# Side-chain swaps in a nanobody directed at a thioredoxin family protein

The target was a thioredoxin family protein from Bacteroidota.

Target sequence: MADMAQGNTQELQVLVFQRNDCSVCHAIEPKLKELFSRYALLQVKWIDVEEIPEMAGRYLVFTVPAVLLLYEGKEQFRLVRNFALSELEQKINKVLQYF

Starting nanobody, numbered sequentially along its chain: QVQLQESGGGLVQAGGSLRLSCAASGITFSNYFLAWYRQTPGKQRERIAIITDQGITKYVDSVKGRFTISRDDAKNTMYLQMNSLIPEDTAVYYCNLIAFSVTGRTDFWGRGTQVTVSS

Folding the sequences together gives this model.
């Protein structure tokens, strides 16, 4: 049985906003999957902005690809369109230092 | 094994209401997106409603204002409240779970429940 401490289970979510007709999205997607698989605690959601544009509206995502990291629903950082995977990894690791 | 099971379908007169339910085993709904699809013979399934894990919804125009998708993650159940039914709503209705992982997205489907609206 998982032990439940006072306070809630902490939640790290990654939102990946993408579109089927986005060549940059397709080029980076395998690299993102490989990177995220190295982190045991990430919950990743792969959001097609044409499938449910209301999600892009809620998070004010205007271009794709976009990667947002949320802790307990609060955005910690985002990277949009042109970013290095090493920059993404560094930002994830920085957030994880608080846990 | 992930299994989705719809219930609540049946025969109803035009103008009537039905409430469909979808229960899951082998997976929890929390953190995932859920949808209802429907299909008439000889046509492709169409998604008529979707609800995110945060409660954001989208409907196709033909059901907007008449149908309401909802979820109760504590009971691992999704619902479709269907009001003001018309014969064109006659279809098999399918539950859809959109499950995410670090490697992408997987869709799970129920077996469907028949809704028949008589005039």
């Amino acid at each position: 049985m998982a032990d439940m401490a006072q306070g809630n289970t902490q939640e790290l979510q990654v939102l990946v906003f993408q579109r089927n007709d986005c060549s940059v999205c397709h080029a980076i997607e395998p690299k993102l999957k490989e990177l995220f698989s190295r982190y045991a605690l990430l919950q990743v959601k792969w959001i097609d902005v044409e499938e449910i544009p209301e999600m892009a509206g809620r998070y004010l995502v205007f271009t794709v690809p976009a990667v947002l990291l949320l802790y307990e629903g609060k955005e910690q950082f985002r990277l949009v369109r042109n970013f290095a995977l090493s920059e993404l990894e560094q930002k994830i690791n920085k957030v994880l230092q608080y846990f | 094994q992930v299994q989705l099971q719809e219930s609540g379908g049946g025969l109803v007169q035009a103008g009537g209401s039905l409430r469909l339910s979808c229960a899951a085993s082998g997976i929890t709904f929390s953190n995932y997106f859920l949808a209802w699809y429907r299909q008439t013979p000889g046509k492709q399934r169409e998604r008529i409603a979707i609800i995110t894990d945060q409660g954001i919804t989208k409907y196709v125009d033909s059901v907007k204002g008449r149908f309401t998708i909802s979820r109760d993650d504590a009971k691992n159940t999704m619902y479709l409240q269907m009001n003001s039914l018309i014969p064109e709503d006659t279809a098999v209705y399918y539950c859809n779970l959109i499950a995410f992982s670090v490697t992408g997205r997987t869709d799970f489907w129920g077996r469907g429940t028949q809704v028949t609206v008589s005039s």

All structures and outcomes described here were computed predictions, and none was measured.

(1) The first trial swapped binder isoleucine 56 to glycine and phenylalanine 100 to serine, and predicted binding worsened against the starting design, which served as the reference. Ile56, in CDR2, had rested against target Glu54, Met55 and Arg58, and Phe100, in CDR3, against target Lys45 and Trp46. The variant could not be placed reliably, perhaps because both loops had lost nonpolar surface.

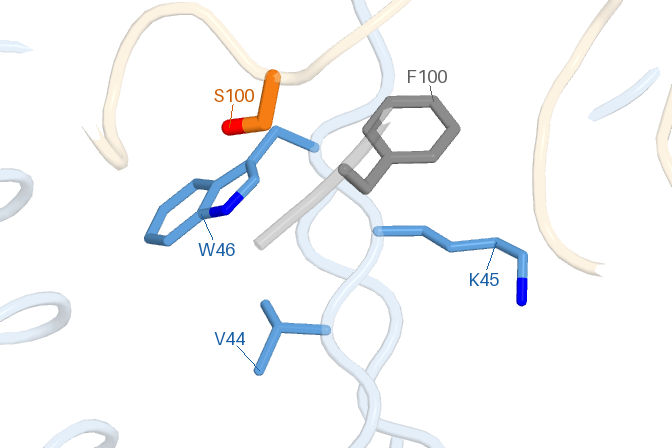
Phenylalanine 100 to serine, overlaid on the earlier pose, with the old side chain gray, the new one orange, and target Val44, Lys45 and Trp46 blue. These views use one predicted model apiece and draw its polar contacts as dashes; some don't hold up in repeat predictions, and the text doesn't count them.

(2) Swapping binder isoleucine 56 to tryptophan, phenylalanine 100 to isoleucine and arginine 105 to histidine was flagged as a predicted loss of affinity. Arg105 had formed a salt bridge with target Glu51, which a shorter, mostly neutral histidine would be unlikely to sustain. With the packing residues also reshaped and no dependable pose, the cause could not be isolated.

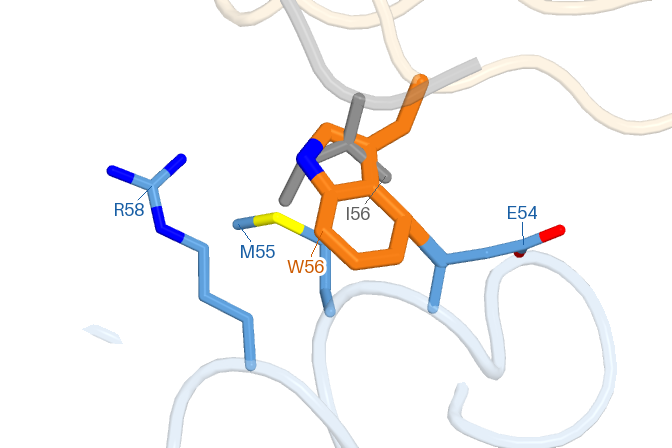
Isoleucine 56 to tryptophan, beside target Glu54, Met55 and Arg58.

(3) With phenylalanine 33 swapped to tyrosine, the binder was expected to underperform the reference. This CDR1 ring had lain against target Lys45 and Ile47, and the variant's placement was uncertain. Tyrosine adds only a hydroxyl, so the site may have lacked room or a hydrogen-bonding partner for it.

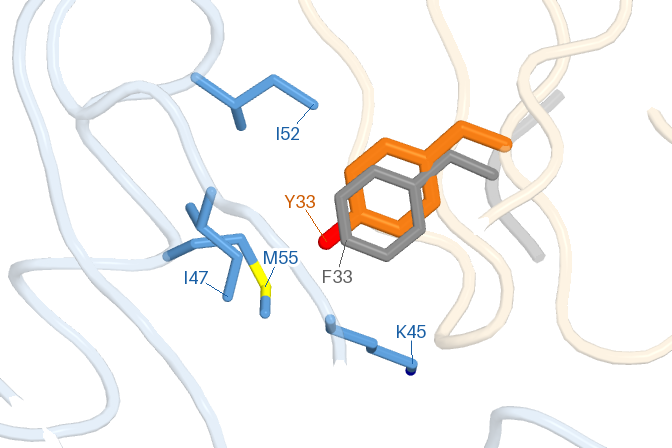
Phenylalanine 33 to tyrosine, with target Lys45, Ile47, Ile52 and Met55.

(4) The consequence of swapping binder serine 101 to threonine and glycine 104 to proline was weaker predicted binding. Ser101 had made a backbone hydrogen bond to target Trp46, while Gly104 had only grazed target Lys33 and Trp46. No trustworthy pose emerged. Both replacements restrict the backbone, and either could have disturbed the shape of CDR3.

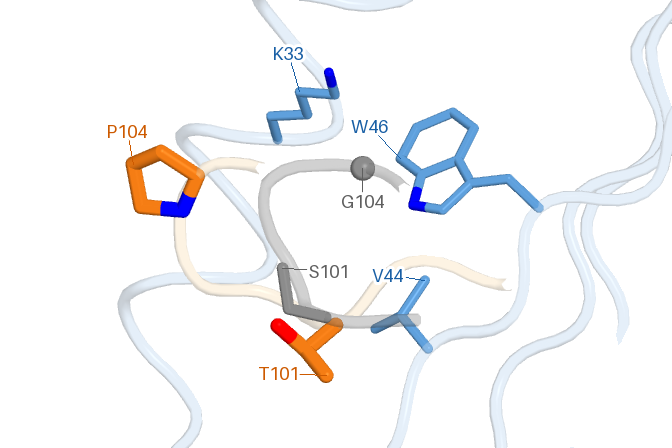
Serine 101 to threonine and glycine 104 to proline, near target Lys33, Val44 and Trp46.

(5) For binder isoleucine 56 to tryptophan with valine 102 to tryptophan, the prediction signalled lower affinity. Val102 had nestled against target Phe36, Ser37 and Val44, and Ile56 against the target helix bearing Met55. The variant's position was unresolved, but large indole rings may have crowded either site.

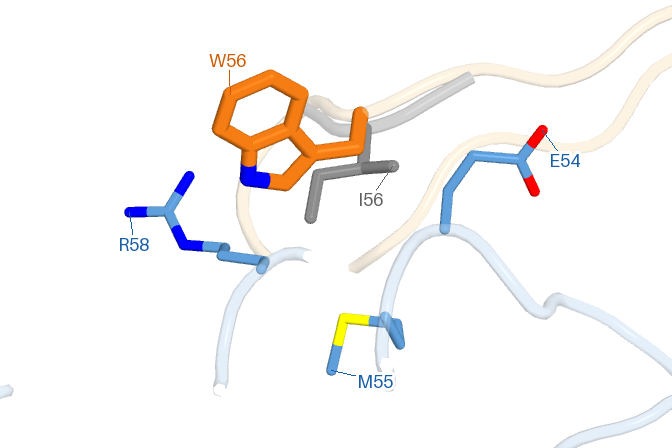
Isoleucine 56 to tryptophan, overlaid on the earlier pose, with target Glu54, Met55 and Arg58.

(6) Carrying serine 101 to threonine alone, the binder was predicted to track the reference closely, and the swap was not kept. The hydrogen bond to target Trp46 survived, as suits a backbone contact, although binder Gln54 lost its hydrogen bond to target Arg58. This tolerance made proline the likelier cause of the loss in trial 4.

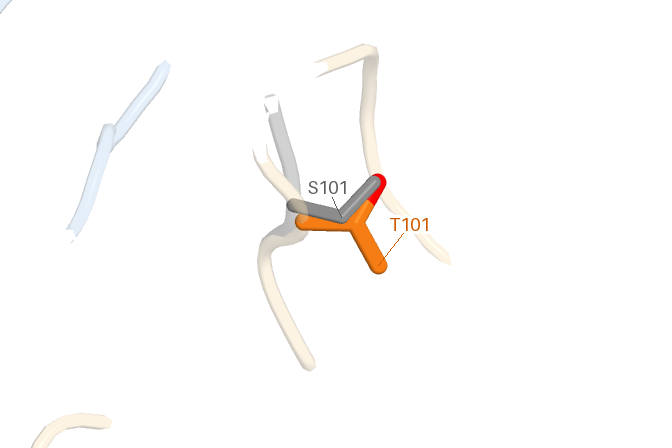
Serine 101 to threonine, with no target residue near enough to be drawn.

(7) When binder glycine 104 was swapped to arginine, computed binding worsened. Glycine had scarcely reached target Lys33 and Trp46, and the variant had no reliable placement. Together with trial 4, this suggested that the loop needed glycine's small size or backbone freedom.

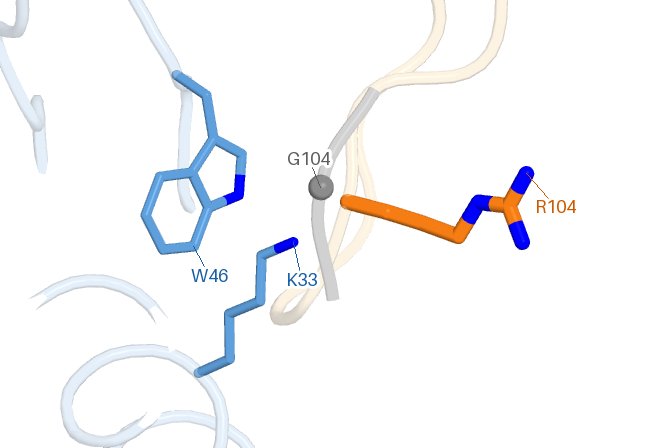
Glycine 104 to arginine, beside target Lys33 and Trp46.

(8) Swapping binder isoleucine 56 to threonine, threonine 57 to alanine and phenylalanine 100 to tryptophan drew a prediction of reduced affinity. Thr57 had merely brushed target Glu54, so disturbed packing, at position 56 near target Met55 or at position 100 near target Trp46, seemed the more plausible cause. No credible pose was available to confirm this, and the starting design remained the reference.

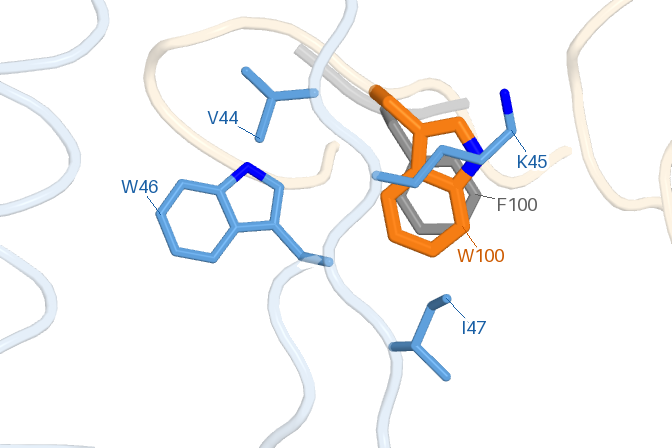
Phenylalanine 100 to tryptophan, with target Val44, Lys45, Trp46 and Ile47.

(9) With glutamine 54 swapped to glutamate and valine 102 to proline, the binder was predicted to outbind the reference by a wide margin, and it became the new reference. Gln54 had hydrogen-bonded to target Arg58 and Tyr59. Glutamate formed a salt bridge with that arginine, kept the bond to the tyrosine and also leaned against it. Pro102 retained contact with target Phe36 and Ser37, though not Val44. Charge pairing and a stiffer CDR3 were both plausible benefits, but neither swap was tested alone.

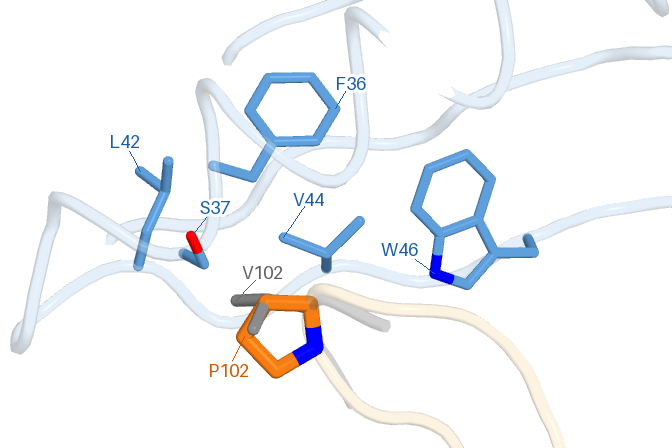
Valine 102 to proline, among target Phe36, Ser37, Leu42, Val44 and Trp46.

(10) The joint effect of swapping binder lysine 58 to serine, threonine 103 to glutamate and aspartate 107 to glutamate was improved predicted binding, and all three were carried forward. Lys58 had lain across target Ile52, Pro53 and Glu54, whereas the small serine stayed against Ile52 and hydrogen-bonded to target Glu54. Binder position 103 kept its backbone hydrogen bond to target Lys33, and position 107 had no lasting contact in either form. Elsewhere, binder Phe33 reached target Ile52, binder Thr52 left target Met55, and binder Gly104 lost a backbone hydrogen bond to target Trp46. The serine's new bond may have helped, although its share was unknown.

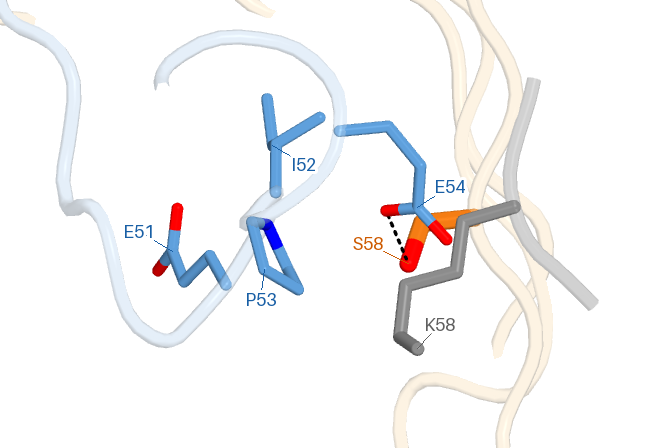
Lysine 58 to serine, with target Glu51, Ile52, Pro53 and Glu54.

(11) Binder tyrosine 32 to threonine was flagged as a predicted gain in affinity, and this variant became the reference. Neither residue held a steady contact with the target. The neighbouring binder Asn31, however, now rested on target Gln43 and hydrogen-bonded to target Lys45 and the backbone of Val44, while binder Phe33 lost target Ile52. The benefit was probably indirect, with the smaller side chain letting CDR1 settle against the target strand.

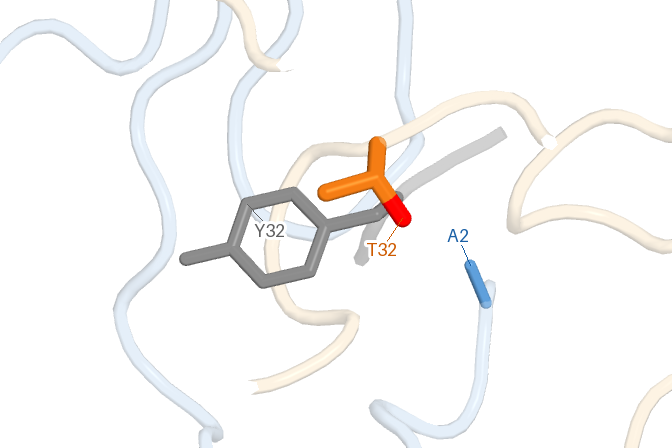
Tyrosine 32 to threonine, with target Ala2.

(12) With aspartate 53 swapped to glutamine, isoleucine 98 to tyrosine and phenylalanine 100 to valine, the binder was expected to fall far below the reference. Asp53 had formed a salt bridge with target Lys45, Phe100 had covered target Lys45 and Trp46, and Ile98 had only skimmed target Glu51. The variant could not be positioned with confidence. Removing both a charge partner and an aromatic neighbour of Lys45 could explain the loss, though the added tyrosine might also have contributed.

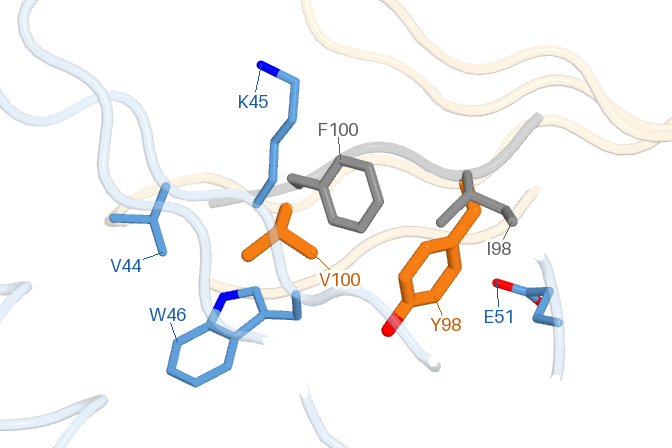
Phenylalanine 100 to valine and isoleucine 98 to tyrosine, overlaid on the earlier pose, with target Val44, Lys45, Trp46 and Glu51.

(13) When binder glutamate 54 was swapped to isoleucine and proline 102 to valine, predicted binding held, and the reference stood. Ile54 gave up the contacts with target Arg58 and Tyr59 and lay against target Met55 instead. Val102 touched target Phe36, Ser37 and Val44, as proline by then also did. Nonpolar contact may have offset the lost salt bridge. Neither residue introduced in trial 9 appeared indispensable, so the contacts did not fully explain that earlier gain.

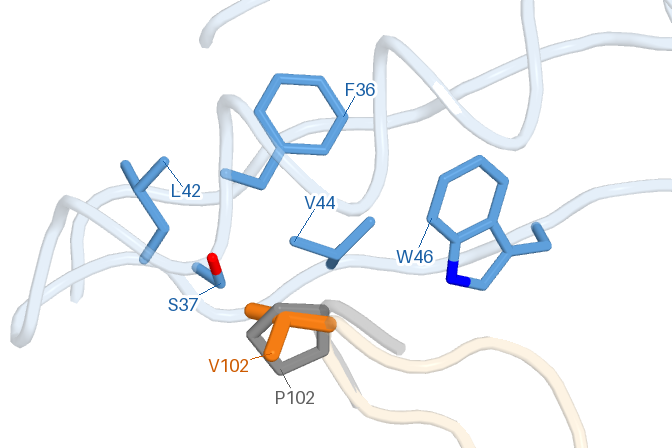
Proline 102 to valine, among target Phe36, Ser37, Leu42, Val44 and Trp46.

(14) For binder isoleucine 56 to glutamate with arginine 105 to glutamine, the prediction signalled a large loss of affinity. Glu56 gained a salt bridge with target Arg58 but gave up isoleucine's packing against target Ile52, Glu54 and Met55. Gln105 lost the salt bridge to target Glu51 and hardly reached target Trp46, where arginine had rested. Other contacts shifted in both directions: binder Arg47, for example, gained a hydrogen bond to the target backbone, while binder Asn31 lost one. The new charge pair apparently could not repay the combined losses.

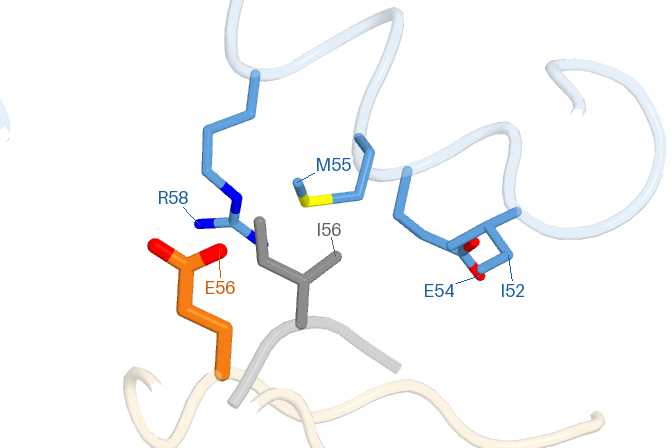
Isoleucine 56 to glutamate, with target Ile52, Glu54, Met55 and Arg58.

(15) Carrying proline 102 to isoleucine, the binder was predicted to stay about level with the reference, which was retained. Isoleucine kept contact with target Phe36 and Ser37 but not Val44. This largely nonpolar patch seemed to accept several modest aliphatic side chains, with no particular need for proline's ring.

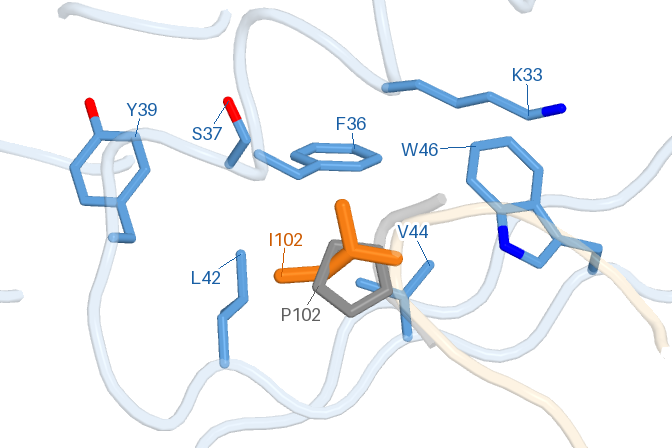
Proline 102 to isoleucine, with target residues including Phe36, Ser37 and Val44.

(16) Swapping binder glutamate 103 to lysine had little consequence for predicted binding, and the reference was unchanged. Glu103 had made a backbone hydrogen bond to target Lys33 and a hydrogen bond to target Ser37, whereas lysine only grazed both. Neither those bonds nor the charge at this position appeared to contribute much.

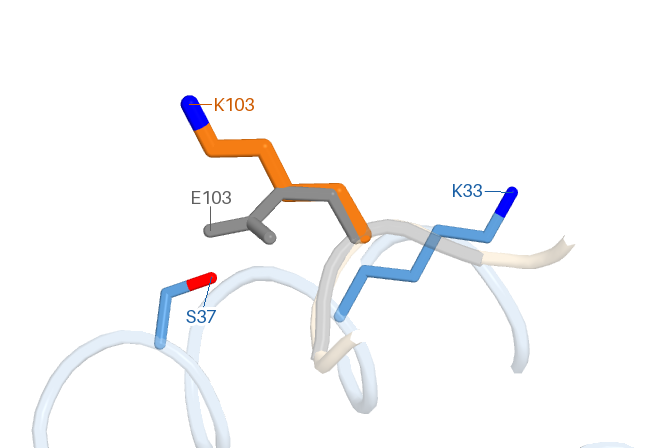
Glutamate 103 to lysine, beside target Lys33 and Ser37.

The best design overall was that of trial 11, which had a confidently modelled interface and was predicted to bind far better than the start. It carried tyrosine 32 to threonine, glutamine 54 to glutamate, lysine 58 to serine, valine 102 to proline, threonine 103 to glutamate and aspartate 107 to glutamate.

Final sequence: QVQLQESGGGLVQAGGSLRLSCAASGITFSNTFLAWYRQTPGKQRERIAIITDEGITSYVDSVKGRFTISRDDAKNTMYLQMNSLIPEDTAVYYCNLIAFSPEGRTEFWGRGTQVTVSS

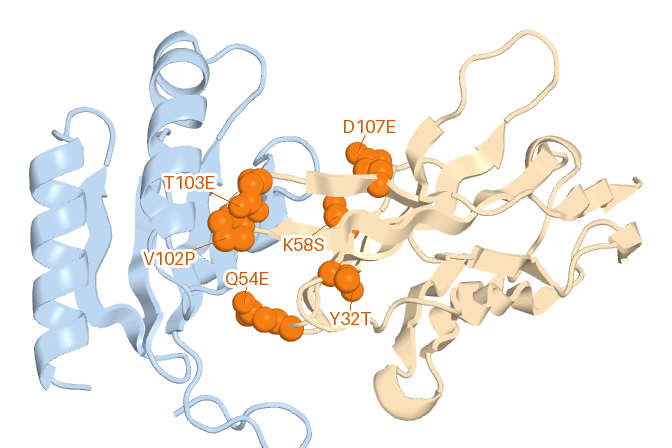
The whole final complex, with the target pale blue, the binder pale orange and the side chains that differ from the start shown as orange spheres.

The predictions favored a binder that combined nonpolar packing with complementary charges. Binder Phe33 and Phe100 covered the target strand from Lys45 to Ile47, while binder Ile50, Thr52 and Ile56 covered the region around target Ile52 and Met55. Binder Asp53 paired with target Lys45, and binder Arg47 and Arg105 with target Glu51. At binder position 54, either glutamate facing target Arg58 or isoleucine against target Met55 was compatible with the best predicted binding. Threonine was favored over tyrosine at binder position 32, and serine at 58 belonged to a favorable combination. Position 102 accepted proline, valine or isoleucine, 101 serine or threonine, and 103 either charge.

The predictions disfavored tyrosine at binder position 33 and arginine, and probably proline, in place of Gly104. Every variant that replaced binder Asp53, Ile56, Phe100 or Arg105, or put tryptophan at 102, also fared worse. Those swaps always came in combination, so they argued for caution at each position without establishing its individual weight.